User: What is the target, and where does the binder sit on it?

Expert: It is the POLO box domain of the serine/threonine kinase PLK4 from Nematostella vectensis. The binder, a nanobody, is modelled against a surface made mostly of β-strands, with loops contributing too. All structures and binding outcomes here are computational estimates, and none has been measured.

User: Here is the target sequence: HVCKMAFVDGVGWSSQLTTGEVWIQYTDGSQIIFHAAAAAIKFTDSTGNVTRYGYADRLPSVIKEKLSHLPAVIKTLAT

And the starting nanobody: EVQLVESGGGVVQPGGSLRLSCAASGFTFNPFFLYWYRQAAGIERELIARIGGYGSTTYVDSVKGRFTISRDNSENTMYLQMNSLRAEDTGLYYCAKEEPSFYSDPNSDIWGQGTLVTVSS

The predicted pose of the binder on its target:
């Protein structure tokens, strides 16, 4: 479930789940679920295709760009 | 405590129209993807329409141009406007809400109980 939710300017709707994950719905229709404890993400593209990345995995540049917003998302959810 | 309740189903003649509603409690519709599914007897549930948190819509070909999904986030209500109904549209219509989940592909859904639509002459 979602316990906190905020719209983050330049990113989209962002949420903290009750289980601790951060869920981001980007305005292009793609999503990331960031699981800090597992050091992993789940990326869902705008067509629904799912790809998972762990700590040691090489990230495609489009996913790196999307994750560059994570500090701002976390800061906004913390307030 | 999340609940979805469908309403607006009924009996209608071919060519007729119905408007289904899906009322939500226990959560705010933003930013979730929301869905309408239908299920005819003896067949698996079929996704028929999807609406995103930013208003994008997707329909299966069999309903495209006849059905319109919409949402009113201030009322926590989603709608399905069904026009030009056909006998093959008969079935139980469910609304569903995306539940974000790290460990499932795709994300889980939370479902309503369904509202029956019968198209008969």
């Amino acid at each position: 479930h979602v316990c906190k939710m905020a719209f983050v300017d330049g990113v989209g709707w962002s949420s903290q789940l009750t289980t601790g994950e951060v869920w981001i719905q980007y305005t292009d229709g793609s999503q990331i679920i960031f699981h800090a404890a597992a050091a992993a993400i789940k990326f869902t593209d705008s067509t629904g295709n799912v790809t998972r990345y762990g700590y040691a995995d090489r990230l495609p540049s489009v996913i790196k760009e999307k994750l560059s917003h994570l500090p701002a998302v976390i800061k906004t959810l913390a307030t | 405590e999340v609940q979805l309740v469908e309403s607006g189903g009924g009996v209608v003649q071919p060519g007729g129209s119905l408007r289904l509603s899906c009322a939500a409690s226990g959560f705010t519709f933003n930013p979730f993807f929301l869905y309408w599914y239908r299920q005819a007897a003896g067949i698996e549930r079929e996704l028929i329409a999807r609406i995103g948190g930013y208003g994008s819509t997707t329909y299966v070909d069999s309903v495209k141009g006849r059905f319109t999904i919409s949402r009113d986030n201030s009322e926590n209500t989603m709608y399905l406007q069904m026009n030009s109904l056909r006998a093959e549209d008969t079935g139980l219509y469910y609304c569903a809400k995306e539940e974000p989940s790290f460990y499932s592909d795709p994300n889980s859904d939370i479902w309503g109980q369904g509202t029956l639509v019968t198209v008969s002459s």

Numbering runs sequentially along each chain, without an antibody scheme. What does the binder mutation N30W do?

Expert: This mutant is predicted to bind better and becomes the parent sequence. In CDR1, N30 rests against the target's W13. Tryptophan keeps that contact and reaches the target's M5, probably covering more nonpolar surface. The binder's Y54 also settles against target G12 and Y26.

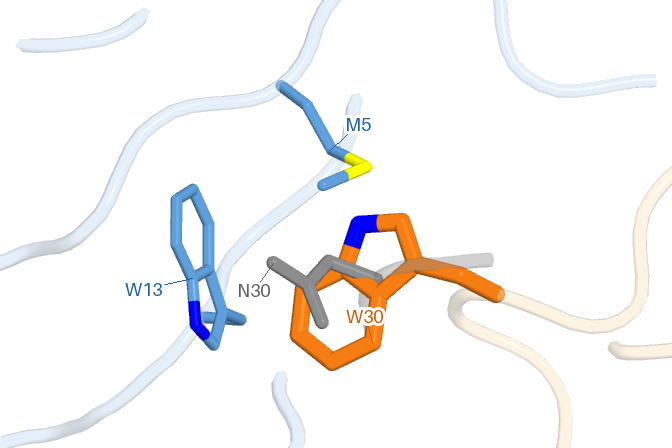
N30W beside target M5 and W13, with the old side chain gray, the new one orange and target residues blue. In every panel, a dashed line is a polar contact in that particular model; the text follows the consensus of the predictions, so the two can differ.

User: What about S56Y, in CDR2?

Expert: Predicted binding is about the same, so the parent sequence stays. Serine only grazes the target's G29, whereas tyrosine lies against D28, G29 and S46. The binder's F33 and R50 lose their contacts with G29, which may cancel the gain.

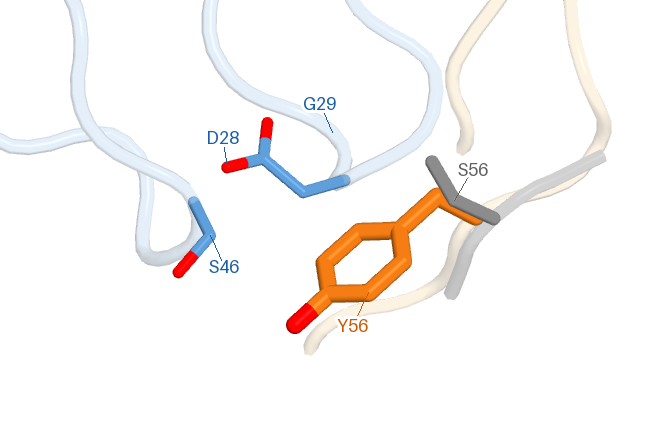
S56Y with target D28, G29 and S46.

User: And S56R together with Y103D?

Expert: The pair is predicted to bind far worse and is dropped. In the parent sequence, S56 brushes target G29, and Y103 in CDR3 leans on target H35. The mutant cannot be placed reliably on the target, so there are no new contacts to interpret, and neither mutation can be blamed alone.

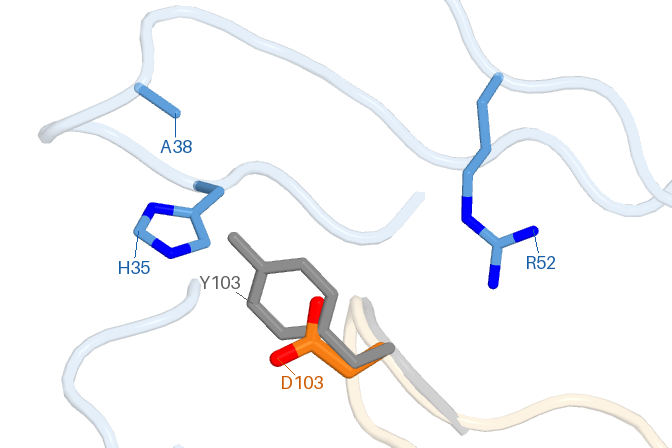
Y103D with target H35, A38 and R52.

User: How does S108P fare?

Expert: It is predicted to bind better and is carried forward. Neither residue at this CDR3 position makes a lasting target contact. Elsewhere in the loop, E99 gains a hydrogen bond to the backbone of target H1, P100 meets target L17, and F102 meets target I33. Proline restricts the backbone, so it may help by shaping the loop.

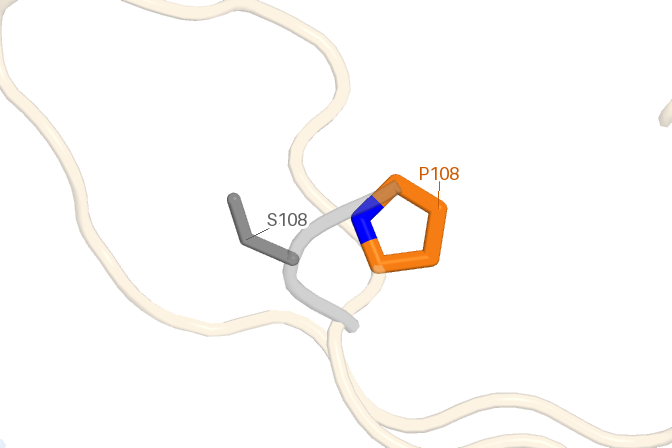
S108P, with the old binder laid onto the new pose and no target residue near enough to draw.

User: What happens with F29L and P31F?

Expert: Predicted binding gets worse, and neither is kept. Position 29 in CDR1 has no steady target contact either way. F31 retains proline's contacts with target M5 and W23 and its backbone hydrogen bond to Q25, and adds packing on W13 and Q25. However, the binder's F32 loses target V2 and its F33 loses W23. The larger ring may displace its neighbours, though F29L could also alter the loop.

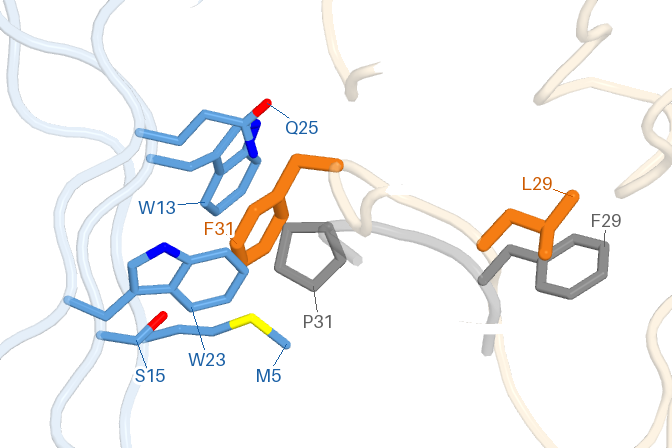
P31F and F29L with target M5, W13, S15, W23 and Q25.

User: How about W30Q with S56R?

Expert: This mutant is predicted to bind worse, leaving the parent sequence unchanged. Glutamine still touches target W13, and arginine reaches target G29 and S46, where serine only skims G29. Trading a broad ring for a polar amide beside W13 is a plausible cost, but the two effects are not separated.

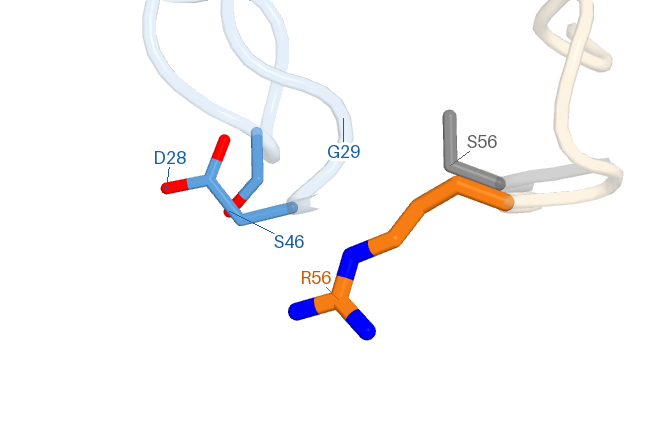
S56R with target D28, G29 and S46.

User: What does S56V do?

Expert: With valine the nanobody is predicted to bind better, so V56 joins the parent sequence. The glancing touch on target G29 becomes proper packing, and no other contact is lost. Glycine has no side chain, and compact valine may fit against it without the disturbance seen with tyrosine.

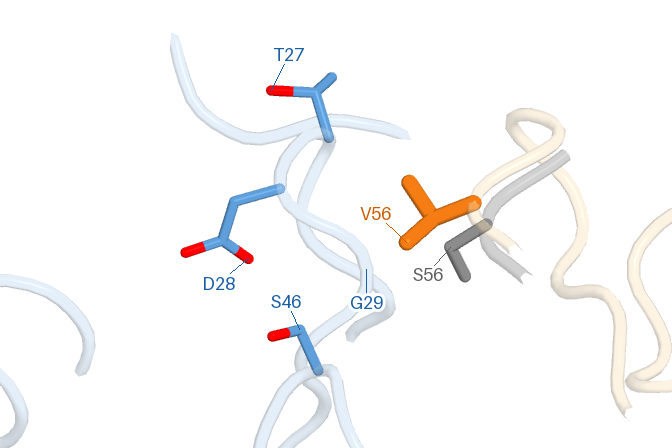
S56V with target T27, D28, G29 and S46.

User: And P31F paired with S104E?

Expert: Worse binding is predicted, and both are discarded. In CDR3, E104 keeps serine's backbone hydrogen bond to target K42. F31 spreads beyond proline's contacts onto target V2, W13 and S15, but the binder's G53 loses its hydrogen bond to Q25, and its T58 leaves S46 and T47. Both mutants containing P31F fall behind, which suggests crowding, although neither isolates it.

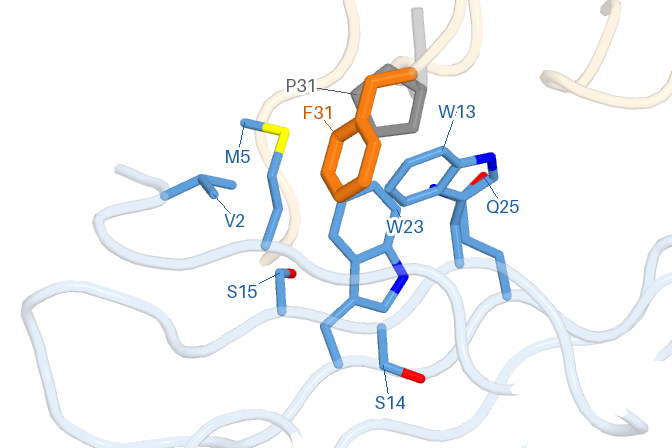
P31F with target V2, M5, W13, S15, W23 and Q25.

User: What about W30L with Y54F?

Expert: Together they are predicted to bind better, and both enter the parent sequence. Leucine maintains the contact with target W13. In CDR2, removing the tyrosine hydroxyl gives up a hydrogen bond to the W13 backbone, yet the ring still lies against target W13, Q25, Y26 and T27 and now also meets F7 and G12. A nonpolar ring may sit more snugly here, but the credit belongs to the pair.

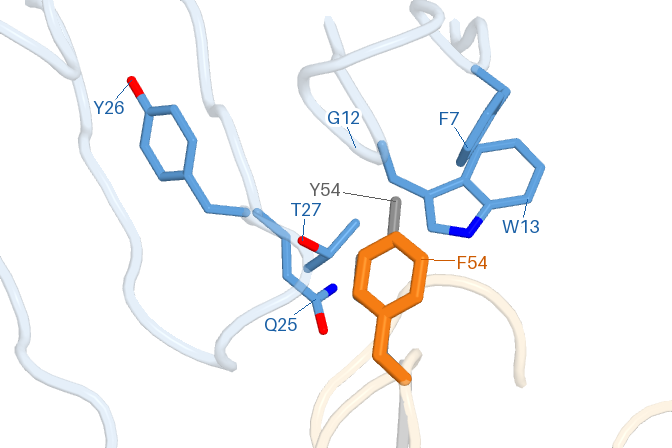
Y54F with target F7, G12, W13, Q25, Y26 and T27.

User: How does F54N compare?

Expert: It is predicted to bind worse, so F54 stays. Asparagine forms hydrogen bonds to the target backbone at W13, Q25 and Y26, but of the ring's packing partners it keeps only G12. Polar groups must shed water to form such bonds, which apparently do not repay the lost surface.

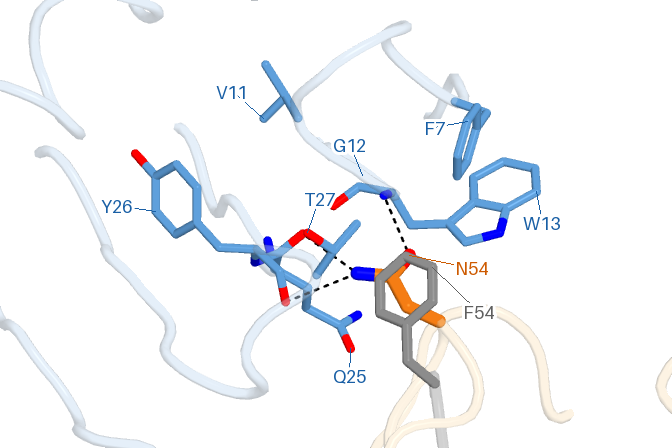
F54N with target F7, G12, W13, Q25, Y26 and T27.

User: What happens with F33N, in CDR1?

Expert: The prediction is for worse binding, and the mutation is not kept. Phenylalanine lies against target Q25 and Q31, while asparagine replaces that packing with a hydrogen bond to Q31. Glutamines are polar, but their methylene groups and flat amides can make a good bed for a ring.

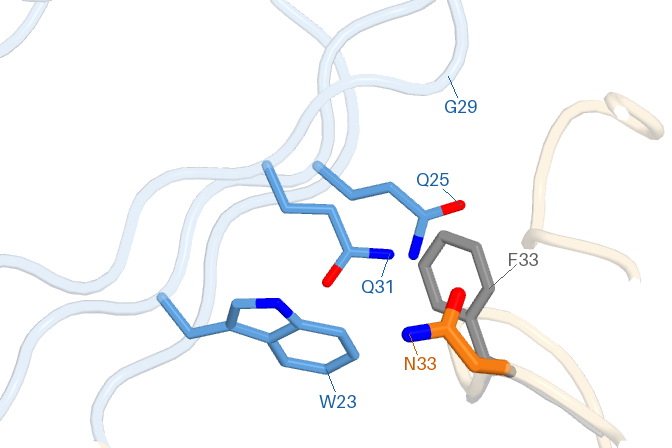
F33N with target W23, Q25, G29 and Q31.

User: And P31V?

Expert: Predicted binding is essentially unchanged, and proline remains. Valine touches the same target residues, M5, W13 and W23, and preserves the backbone hydrogen bond to Q25. A small nonpolar side chain seems sufficient, even without proline's ring.

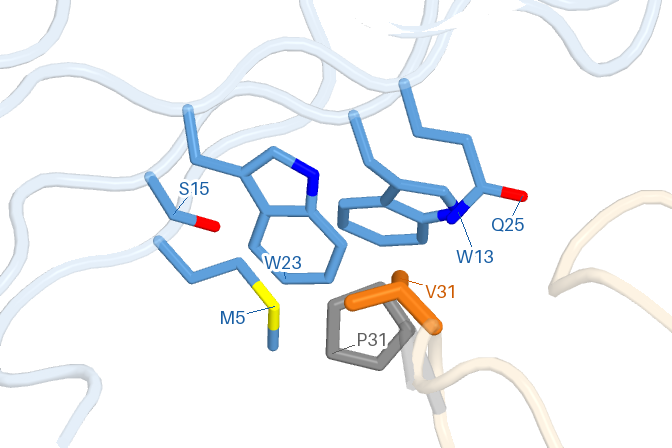
P31V with target M5, W13, S15, W23 and Q25.

User: What do P31I and E99L do together?

Expert: This mutant is predicted to bind worse and is set aside. Isoleucine reproduces proline's contacts. Leucine touches target H1 but cannot make glutamate's hydrogen bond to its backbone, and the binder's neighbouring P100 loses target L17. That points toward E99L, without clearing P31I.

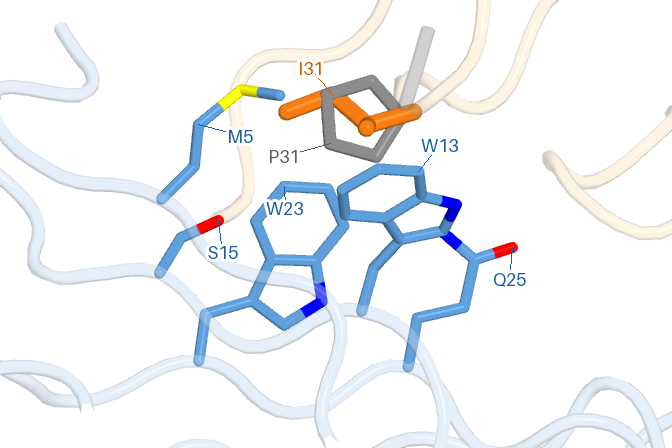
P31I with target M5, W13, S15, W23 and Q25.

User: How about F33Q?

Expert: Glutamine here is predicted to bind worse, so the parent sequence keeps F33. Like asparagine, it forms a hydrogen bond to target Q31 but gives up the ring's packing on Q25 and Q31. Contacts from CDR3 to target L17 and K42 also slip. A longer amide appears to be no substitute for the ring.

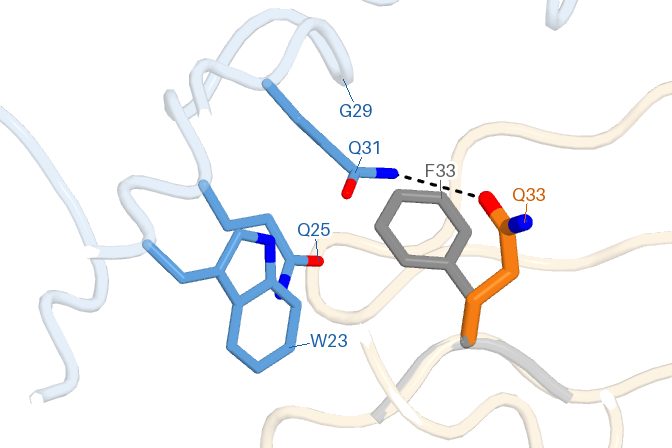
F33Q with target W23, Q25, G29 and Q31.

User: What does F102H do?

Expert: It is predicted to bind far worse, and F102 is retained. This CDR3 ring nestles among target I33, H35, A40, I41 and K42. Histidine keeps the backbone hydrogen bond to target R52 and adds one to E21, but packs only against H35 and A40. The binder's Y103 also loses its hold on H35. The smaller, more polar ring probably fills this largely nonpolar patch poorly.

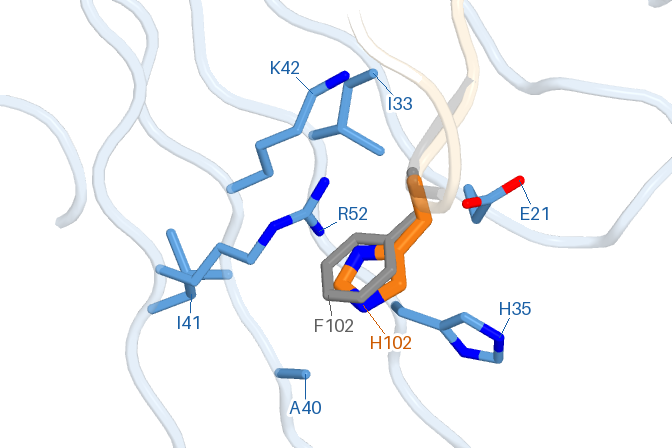
F102H with target E21, I33, H35, A40, I41, K42 and R52.

User: Which design comes out best overall?

Expert: The one carrying N30L, Y54F, S56V and S108P relative to the start. It is predicted to bind far better than the starting nanobody, and its interface is modelled with confidence.

Its sequence is: EVQLVESGGGVVQPGGSLRLSCAASGFTFLPFFLYWYRQAAGIERELIARIGGFGVTTYVDSVKGRFTISRDNSENTMYLQMNSLRAEDTGLYYCAKEEPSFYSDPNPDIWGQGTLVTVSS

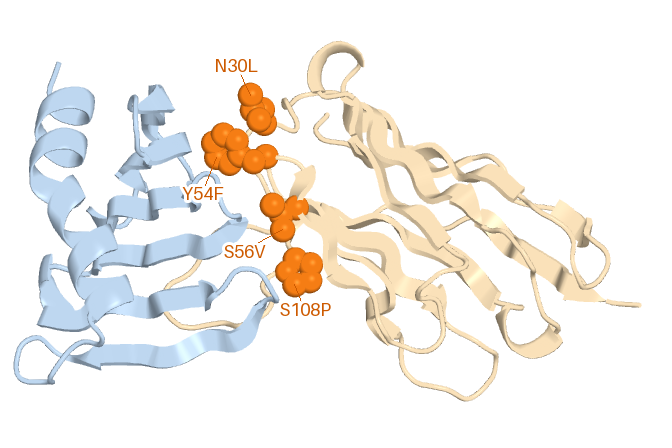
The whole final complex, with the target pale blue, the binder pale orange and side chains that differ from the start as orange spheres.

User: So what does this target want from a binder?

Expert: The predictions favor nonpolar aromatic rings at three binder positions: F33 against target Q25 and Q31, F54 among target F7, W13 and Y26, and F102 on the patch around target I33, A40 and I41.

Around these, they favor leucine or tryptophan at binder position 30 beside target W13, a small proline or valine at 31, valine at 56 against target G29, and proline at 108, away from direct contact. The best model also keeps polar links from CDR3: E99 to the target's H1 backbone, Y103 to its H35, and salt bridges from D105 to its K42 and R52, although no mutant tests these individually.

The predictions argue against trading ring packing for hydrogen bonds at binder positions 33, 54 and especially 102. Less certainly, because the evidence comes from paired mutations, they also disfavor phenylalanine at 31, arginine at 56, leucine at 99 and aspartate at 103.